Minibinder substitutions at the surface of a Paracoccaceae tyrosine phosphatase

The target is a protein-tyrosine-phosphatase from Paracoccaceae, an enzyme of the kind that removes phosphate from tyrosine. The sequence shown may be one domain of the protein.

Target sequence: MIVEVICHANICRSPVAAALLEQTSGLHVKSSGLHAVPNQPADRRMIEFLGGELSSLLGHRSSRFSDRKPPTADLVLVMERSQKRHVLELVPHLTGRTMLFGQWLEGEPDIADPFGRSDADYEFTIGLLRVAASTWLERLSGME

Starting design, a helical minibinder of 93 residues: MTDEEAKKMFEEADKELEKVGNKNFRDIFKYLSKDFLEEIKFAGNLPEKDEEILKKVFLDGRGVVKMIAGKEALEILDKIYEKLKEIVKKANS

This is the structural model for those sequences.
Amino acid sequence: MIVEVICHANICRSPVAAALLEQTSGLHVKSSGLHAVPNQPADRRMIEFLGGELSSLLGHRSSRFSDRKPPTADLVLVMERSQKRHVLELVPHLTGRTMLFGQWLEGEPDIADPFGRSDADYEFTIGLLRVAASTWLERLSGME
Amino acid sequence: MTDEEAKKMFEEADKELEKVGNKNFRDIFKYLSKDFLEEIKFAGNLPEKDEEILKKVFLDGRGVVKMIAGKEALEILDKIYEKLKEIVKKANS
Repeated sequence: MIVEVICHANICRSPVAAALLEQTSGLHVKSSGLHAVPNQPADRRMIEFLGGELSSLLGHRSSRFSDRKPPTADLVLVMERSQKRHVLELVPHLTGRTMLFGQWLEGEPDIADPFGRSDADYEFTIGLLRVAASTWLERLSGME
Repeated sequence: MTDEEAKKMFEEADKELEKVGNKNFRDIFKYLSKDFLEEIKFAGNLPEKDEEILKKVFLDGRGVVKMIAGKEALEILDKIYEKLKEIVKKANS
């Protein structure tokens, strides 16, 4: 089973979200960005706020979703509703297989991009990613 | 169909699903229902597109249903899909 997590640039949100899912599960989890510059490292401030947690992020290199062959993911997770629309415009066959990363949280929130914002914004986004990831892991744990 | 008609249809279906006892299916069904509402709105609420959109949302979603709610949920999905299809046909006739 392949899960692909998508955000804007593939340096802050989606690399962390994918690492949270893959580290705790036996799932194959990949990440990309709708507007990514390829081959960029994960955001340094994200890594600093994580304090050494999710060590796989040190090797992360960004990928652009639209520059590659269509993904073969079984489930696609996006950070924002606008990103869901963008994915479906590019790959209509992902209708019904594209969901929000925050889907199971109260209010089904978009998860905002912390890049270039305050320390409080980074802490909030990381916290939200952790809770959202746990709700997904809870649901996916019974699949095997 | 209108947003109001679709919301009513899904509220009634959700009540039926409460009796089935598959929590994960009920959760994914609520998502697919919202996905349908978003897609008909995006398409301009054109009745002639409703059946196509229903098929895309619920049938293309079979893999996700199996993954989240289990293989046994596919029978539940197929039954509810046929009911939804009939309601959509009646609303648009």

The site on the target combines helix, strand and loop. K84, R85 and E89 present charged side chains from a helix, and a loop carrying T95, G96 and R97 leads into the strand of T98 and M99. L75, M99, W104 and L140 supply nonpolar surface, with E108 and R139 as further charges.

The binder meets this site with its second and third helices. Helix 2 sets D27, D35, E38 and E39 opposite the target's basic residues and lays Y31 against M99, while helix 3 brings in V64, M67 and I68. All structures and binding outcomes here come from prediction, and none has been measured. Each variant is made from the best design so far and compared with it, and every substitution is in the binder.

1. E39→Q scores far below the starting design, which is kept. In helix 2, E39 forms a salt bridge with the target's R85. Glutamine has nearly the same size and can still form hydrogen bonds, but it has no charge, and with it the binder can no longer be placed confidently on the target. So small a chemical change suggests that the negative charge facing R85 is an important part of the modelled interface.

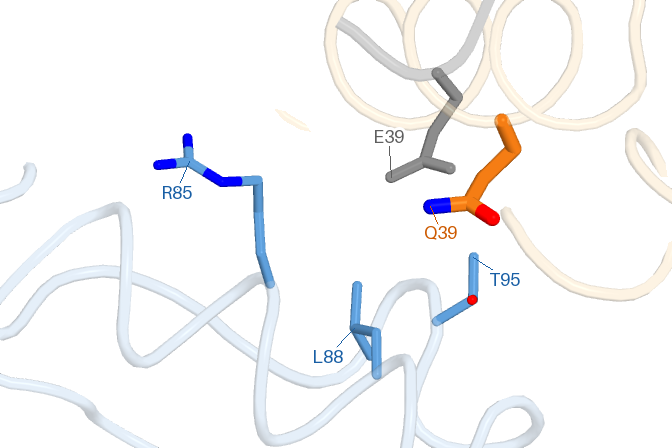
E39→Q near the target's R85, L88 and T95, with the old side chain in gray, the new one in orange and target residues in blue. The close-ups each come from a single predicted structure, whose polar contacts are dashed; only those that persist from model to model count as bonds in the text.

2. V64→M with K66→V is expected to hurt, and neither is retained. V64, in helix 3, rests against the target's L75 and R97; the longer methionine also reaches G96 and M99. Position 66 only grazes the target, at M143 as lysine and at M1 as valine. Elsewhere, the binder's I28 meets W104, and its L32 and D35 engage G96. The added contacts do not explain the decline, and either substitution could be responsible.

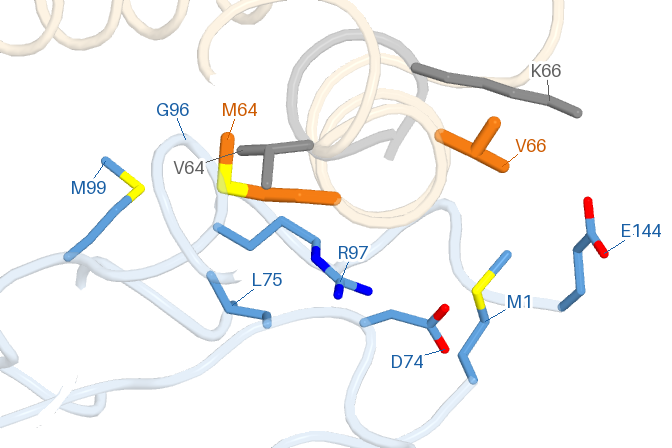
V64→M and K66→V, with target residues including M1, L75, G96, R97 and M99.

3. With D27→R and E38→Q, the variant falls far below the starting design and is set aside. Both positions lie in helix 2. D27 touches the target's W104 and pairs with R139, while E38 pairs with K84. The substitutions put a positive charge opposite R139 and remove a negative one opposite K84, and the prediction yields no reliable arrangement of the complex. A poorer match to these basic residues is a plausible cause, though the two effects cannot be separated.

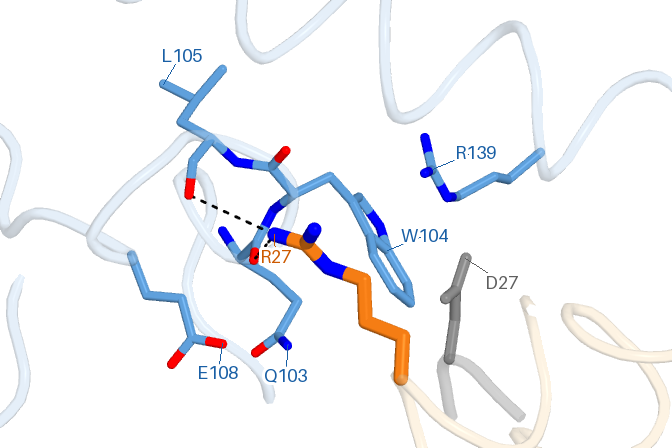
D27→R beside the target's Q103, W104, E108 and R139.

4. F42→Y scores above the starting design and becomes the best design so far. The phenylalanine, in helix 2, lies against the target's R85. Tyrosine preserves that contact and adds a hydrogen bond to the target's E89. An aromatic ring suits the flat guanidinium group and aliphatic stem of arginine, and a hydroxyl suits a neighboring carboxylate. The gain probably comes from serving both with one side chain.

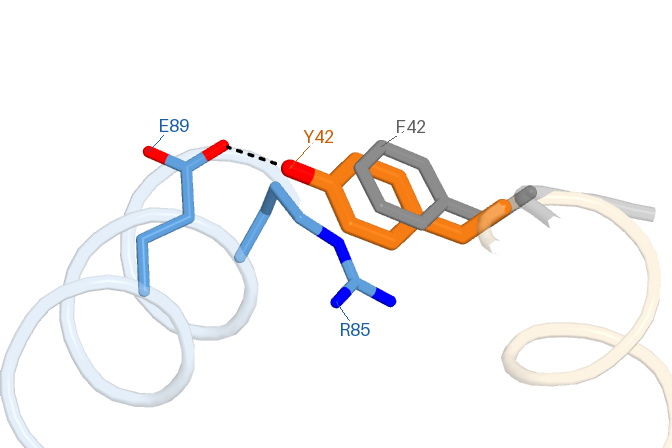
F42→Y with the target's R85 and E89.

5. D60→G is expected to help greatly, and it is carried forward along with Y42. In helix 3, D60 only skims the target's T95 and R97, and glycine is similarly light in its contact with T95, G96 and R97. The binder's I68 gains contact with R139, while V64 loses contact with L75. These shifts do not obviously account for so large a gain. One reading is that removing the side chain lets the binder settle against the target's loop without crowding it or partly burying a charge.

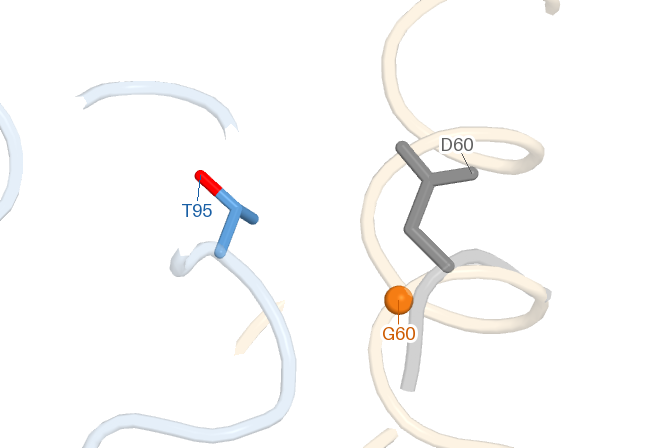
D60→G next to the target's T95.

6. Y31→F together with L77→F scores above the best design so far, and both are kept. Y31, in helix 2, hydrogen-bonds to the backbone of the target's T98 and leans on M99 and Q103. Phenylalanine gives up the hydrogen bond but holds the ring contacts, so the hydroxyl appears dispensable on this partly nonpolar surface. Position 77, in helix 4, has no lasting contact with the target as either residue, though it could influence the binder's own fold. Neither substitution can be credited alone.

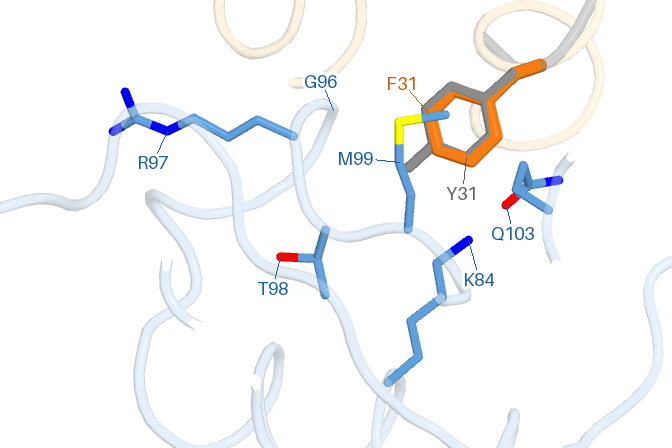
Y31→F among the target's K84, G96, R97, T98, M99 and Q103.

7. L37→M and G61→N together are expected to hurt badly and are not adopted. L37, in helix 2, makes no consistent contact with the target, whereas G61, in helix 3, lies just within reach of the target's T95 and G96. The variant has no dependable docked structure. Asparagine may need room that the loop does not leave, or may disturb a backbone shape that glycine allows, but an effect of the methionine cannot be excluded.

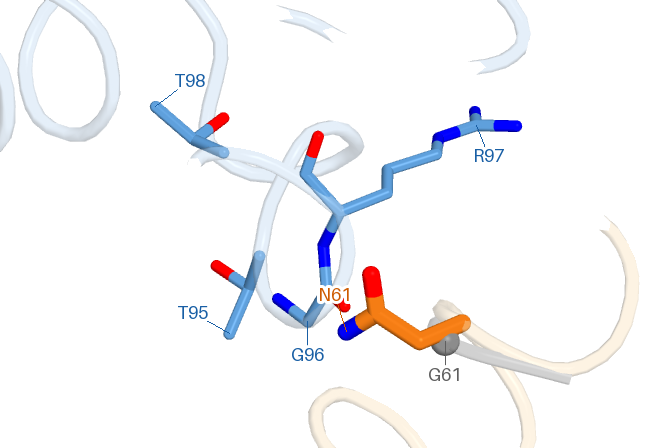
G61→N, laid onto the earlier design's pose, with the target's T95, G96, R97 and T98.

8. V64→Q scores far below the best design so far, so valine stays. Like valine, glutamine lies against the target's L75 and R97, and it adds contact with M99 and a hydrogen bond to the backbone of G96. That bond may not repay the cost of confining a polar amide among nonpolar groups. Since methionine here was also part of a poorer variant, the space seems best suited to a short hydrophobic side chain.

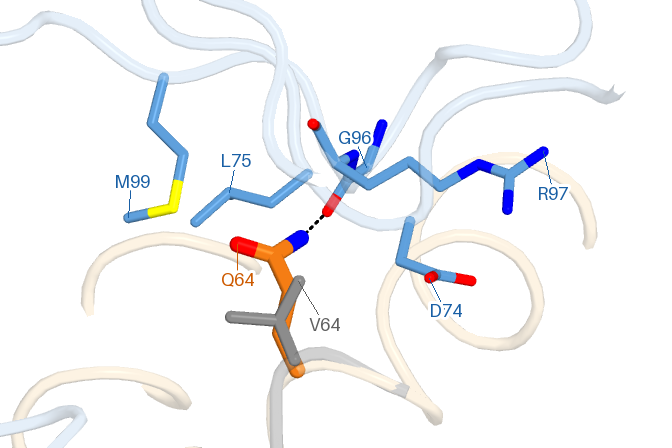
V64→Q with the target's D74, L75, G96, R97 and M99.

9. K56→P is expected to hurt and is dropped. K56, in helix 3, rests on the target's T95, which proline only brushes. The binder's E39 also loses its contact with T95, while F31 gains one with G96. Proline lacks a backbone amide hydrogen and constrains the chain, so a distortion of helix 3 may matter more than the loss of the lysine.

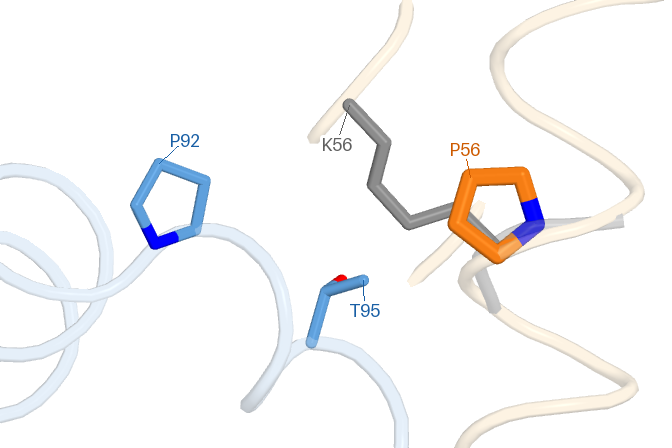
K56→P near the target's P92 and T95.

10. D27→E scores about level with the best design so far, which stands. Glutamate reproduces both the contact with the target's W104 and the salt bridge with R139. The flexible arginine can apparently accommodate an acid that is one methylene longer, with no predicted advantage.

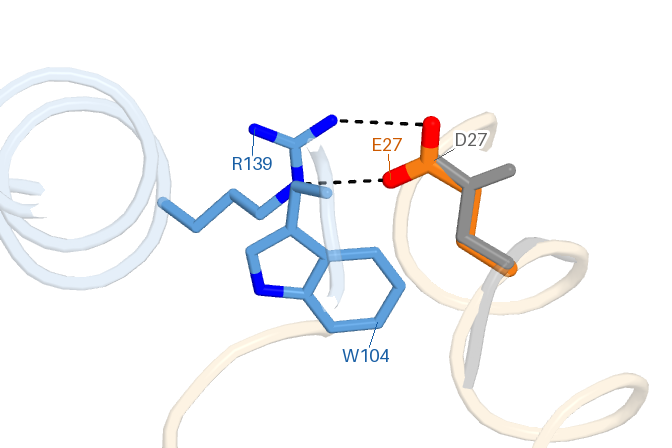
D27→E with the target's W104 and R139.

11. M67→F with K71→R is expected to make little difference, and the pair is not retained. M67, in helix 3, touches the target's M1, D74, L75 and L140. Phenylalanine keeps M1 and L140 but exchanges the others for the target's L27 and E144. Position 71, in helix 4, remains basic and does not consistently reach the target. This patch seems to accept either a flexible or an aromatic hydrophobic residue.

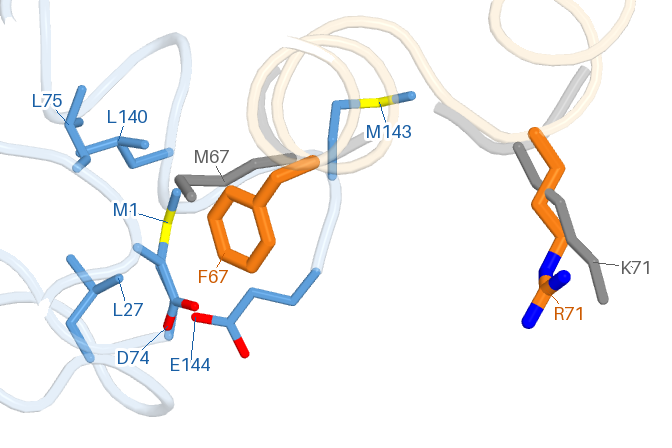
M67→F and K71→R, with target residues including M1, L27, D74, L75, L140 and E144.

12. Combining Y42→R and G60→E puts the variant far below the best design so far, and both are discarded. Arginine at 42 loses the tyrosine's contacts with the target's R85 and E89, and the binder's E39 loses its salt bridge to R85. E60 reaches the target's H93 and forms a salt bridge with R97, while the binder's F31 and I68 gain contacts with G96 and W136. These additions evidently do not compensate. Positive charge near R85 and renewed bulk at position 60 are both plausible causes, and the variant does not distinguish them.

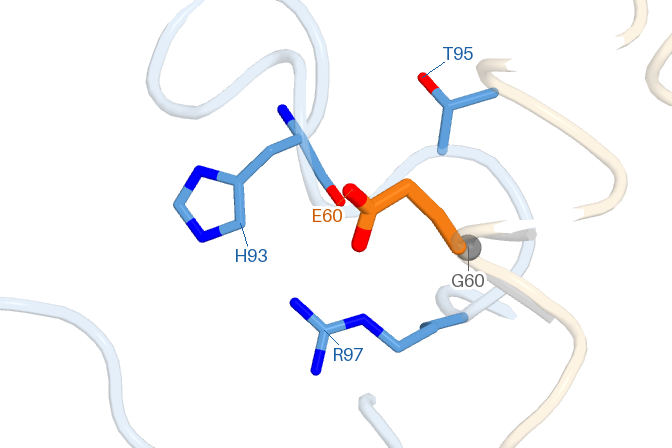
G60→E with the target's H93, T95 and R97.

13. A large setback is predicted for V57→F, which is not kept. V57, in helix 3, lightly touches the target's T95 and G96. Phenylalanine presses more fully on T95, but helix 2 gives up the hydrogen bond from D35 to the backbone of G96, the salt bridge from E38 to K84, and the contact of E39 with T95. The ring probably acts as a wedge, improving its own contact while displacing the neighboring helix from the target.

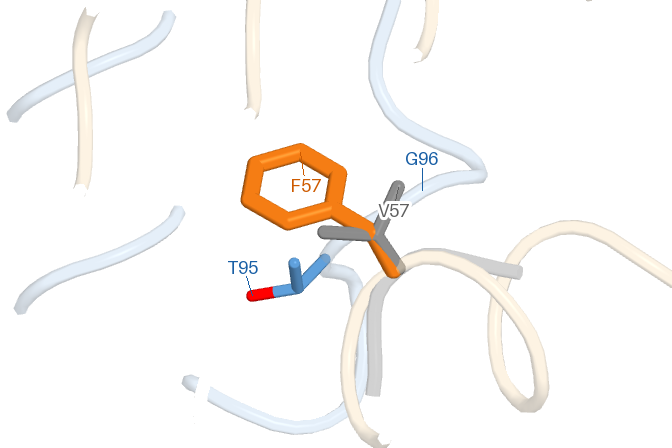
V57→F beside the target's T95 and G96.

14. D27→G scores much the same as the best design so far, and aspartate remains. Glycine cannot form the salt bridge with the target's R139 and scarcely reaches W104, while the binder's F31 gains contact with G96. The salt bridge therefore seems to contribute little to predicted binding. This hints that variant 3 suffered from the added positive charge or from E38→Q, more than from the missing aspartate.

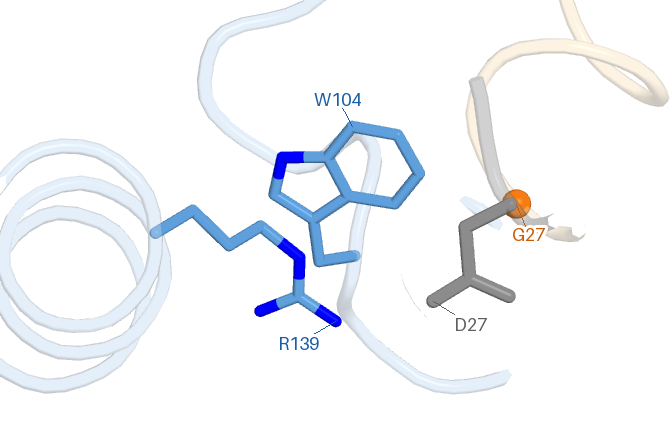
D27→G with the target's W104 and R139.

15. K34→R is expected neither to help nor to hurt, so lysine is kept. Both side chains extend from helix 2 to form a salt bridge with the target's E108, and in the variant the binder's N24 also meets R139. Either basic group appears adequate opposite this glutamate.

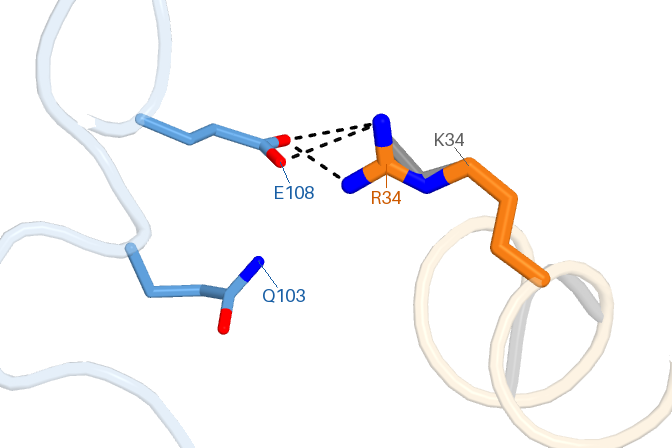
K34→R near the target's Q103 and E108.

16. K56→E scores on a par with the best design so far and is not taken up. Contact with the target's T95 becomes marginal, and the binder's I68 gains contact with W136. Because both charge reversal and a looser touch on T95 are tolerated, the earlier decline with proline is more readily attributed to its effect on the backbone.

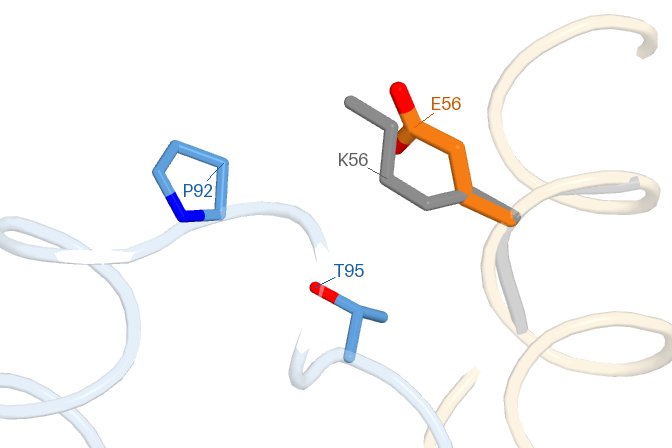
K56→E near the target's P92 and T95.

17. Little change is expected from I28→V, and isoleucine stays. I28, in helix 2, sits against the target's M99; the shorter valine loses that contact and just grazes W104. The binder's F31 and I68 pick up contacts with G96 and W136. Either these offset the loss or the contact between I28 and M99 is a minor one.

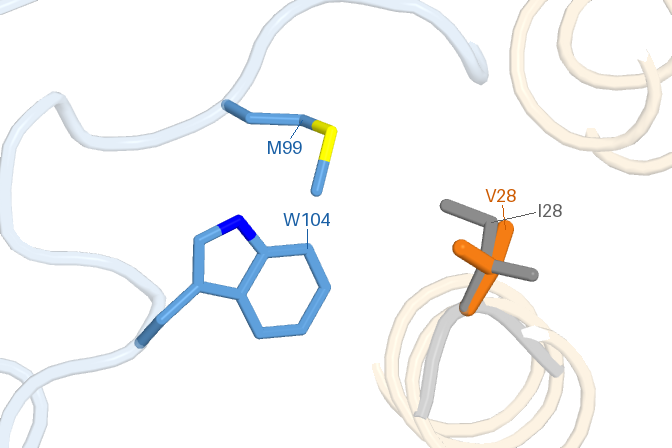
I28→V with the target's M99 and W104.

18. D35→Q with Y42→W scores about even with the best design so far, which is unchanged. In helix 2, D35 has a salt bridge to the target's K84 and a hydrogen bond to the backbone of G96, whereas glutamine offers only hydrogen bonding to K84. Tryptophan lies against the target's R85 and E89 without tyrosine's hydrogen bond. The binder's F31 and I68 again gain G96 and W136. Both substitutions may be tolerated, perhaps because E38 can still pair with K84 and position 42 remains aromatic, but a gain from one could mask a loss from the other.

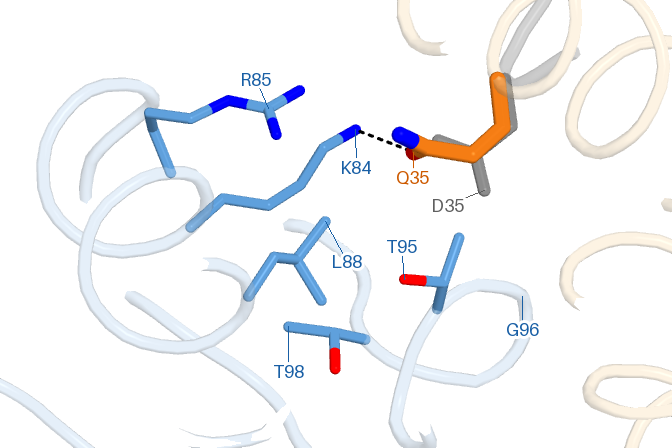
D35→Q with the target's K84, R85, L88, T95, G96 and T98.

The best design overall is variant 6, which carries Y31→F, F42→Y, D60→G and L77→F. It scores far above the starting design, and its interface is predicted with confidence.

Final design: MTDEEAKKMFEEADKELEKVGNKNFRDIFKFLSKDFLEEIKYAGNLPEKDEEILKKVFLGGRGVVKMIAGKEALEIFDKIYEKLKEIVKKANS

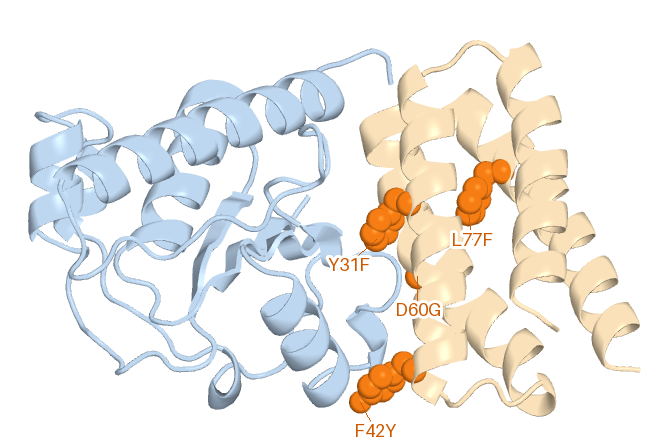
The final complex, with the target in pale blue, the binder in pale orange and the side chains that differ from the start as orange spheres.

Against this target, the predictions favor an acidic face on binder helix 2, opposite the target's K84 and R85. The clearest case is E39, where even a neutral amide is poorly tolerated. E38 is worth keeping on less direct evidence, while D35 may be replaceable by glutamine. Position 42 is best served by an aromatic ring against R85, with tyrosine preferred to phenylalanine and able to hydrogen-bond to E89.

Near the target's loop from T95 to R97, the predictions favor small residues in helix 3: glycine at 60, valine at 57 and 64, and probably glycine at 61. The nonpolar surface around the target's M99, L75 and L140 suits a ring at binder position 31 and a hydrophobic side chain at 67. Positions 27, 28 and 56 allow some latitude, and position 34 accepts lysine or arginine.

The changes to avoid are loss of the charge at 39, bulk beside the target's loop, a long polar side chain at 64, proline at 56 and, more tentatively, new positive charge facing R85 or R139. An added contact is a poor guide by itself, since the predictions favor it only when the rest of the interface still fits.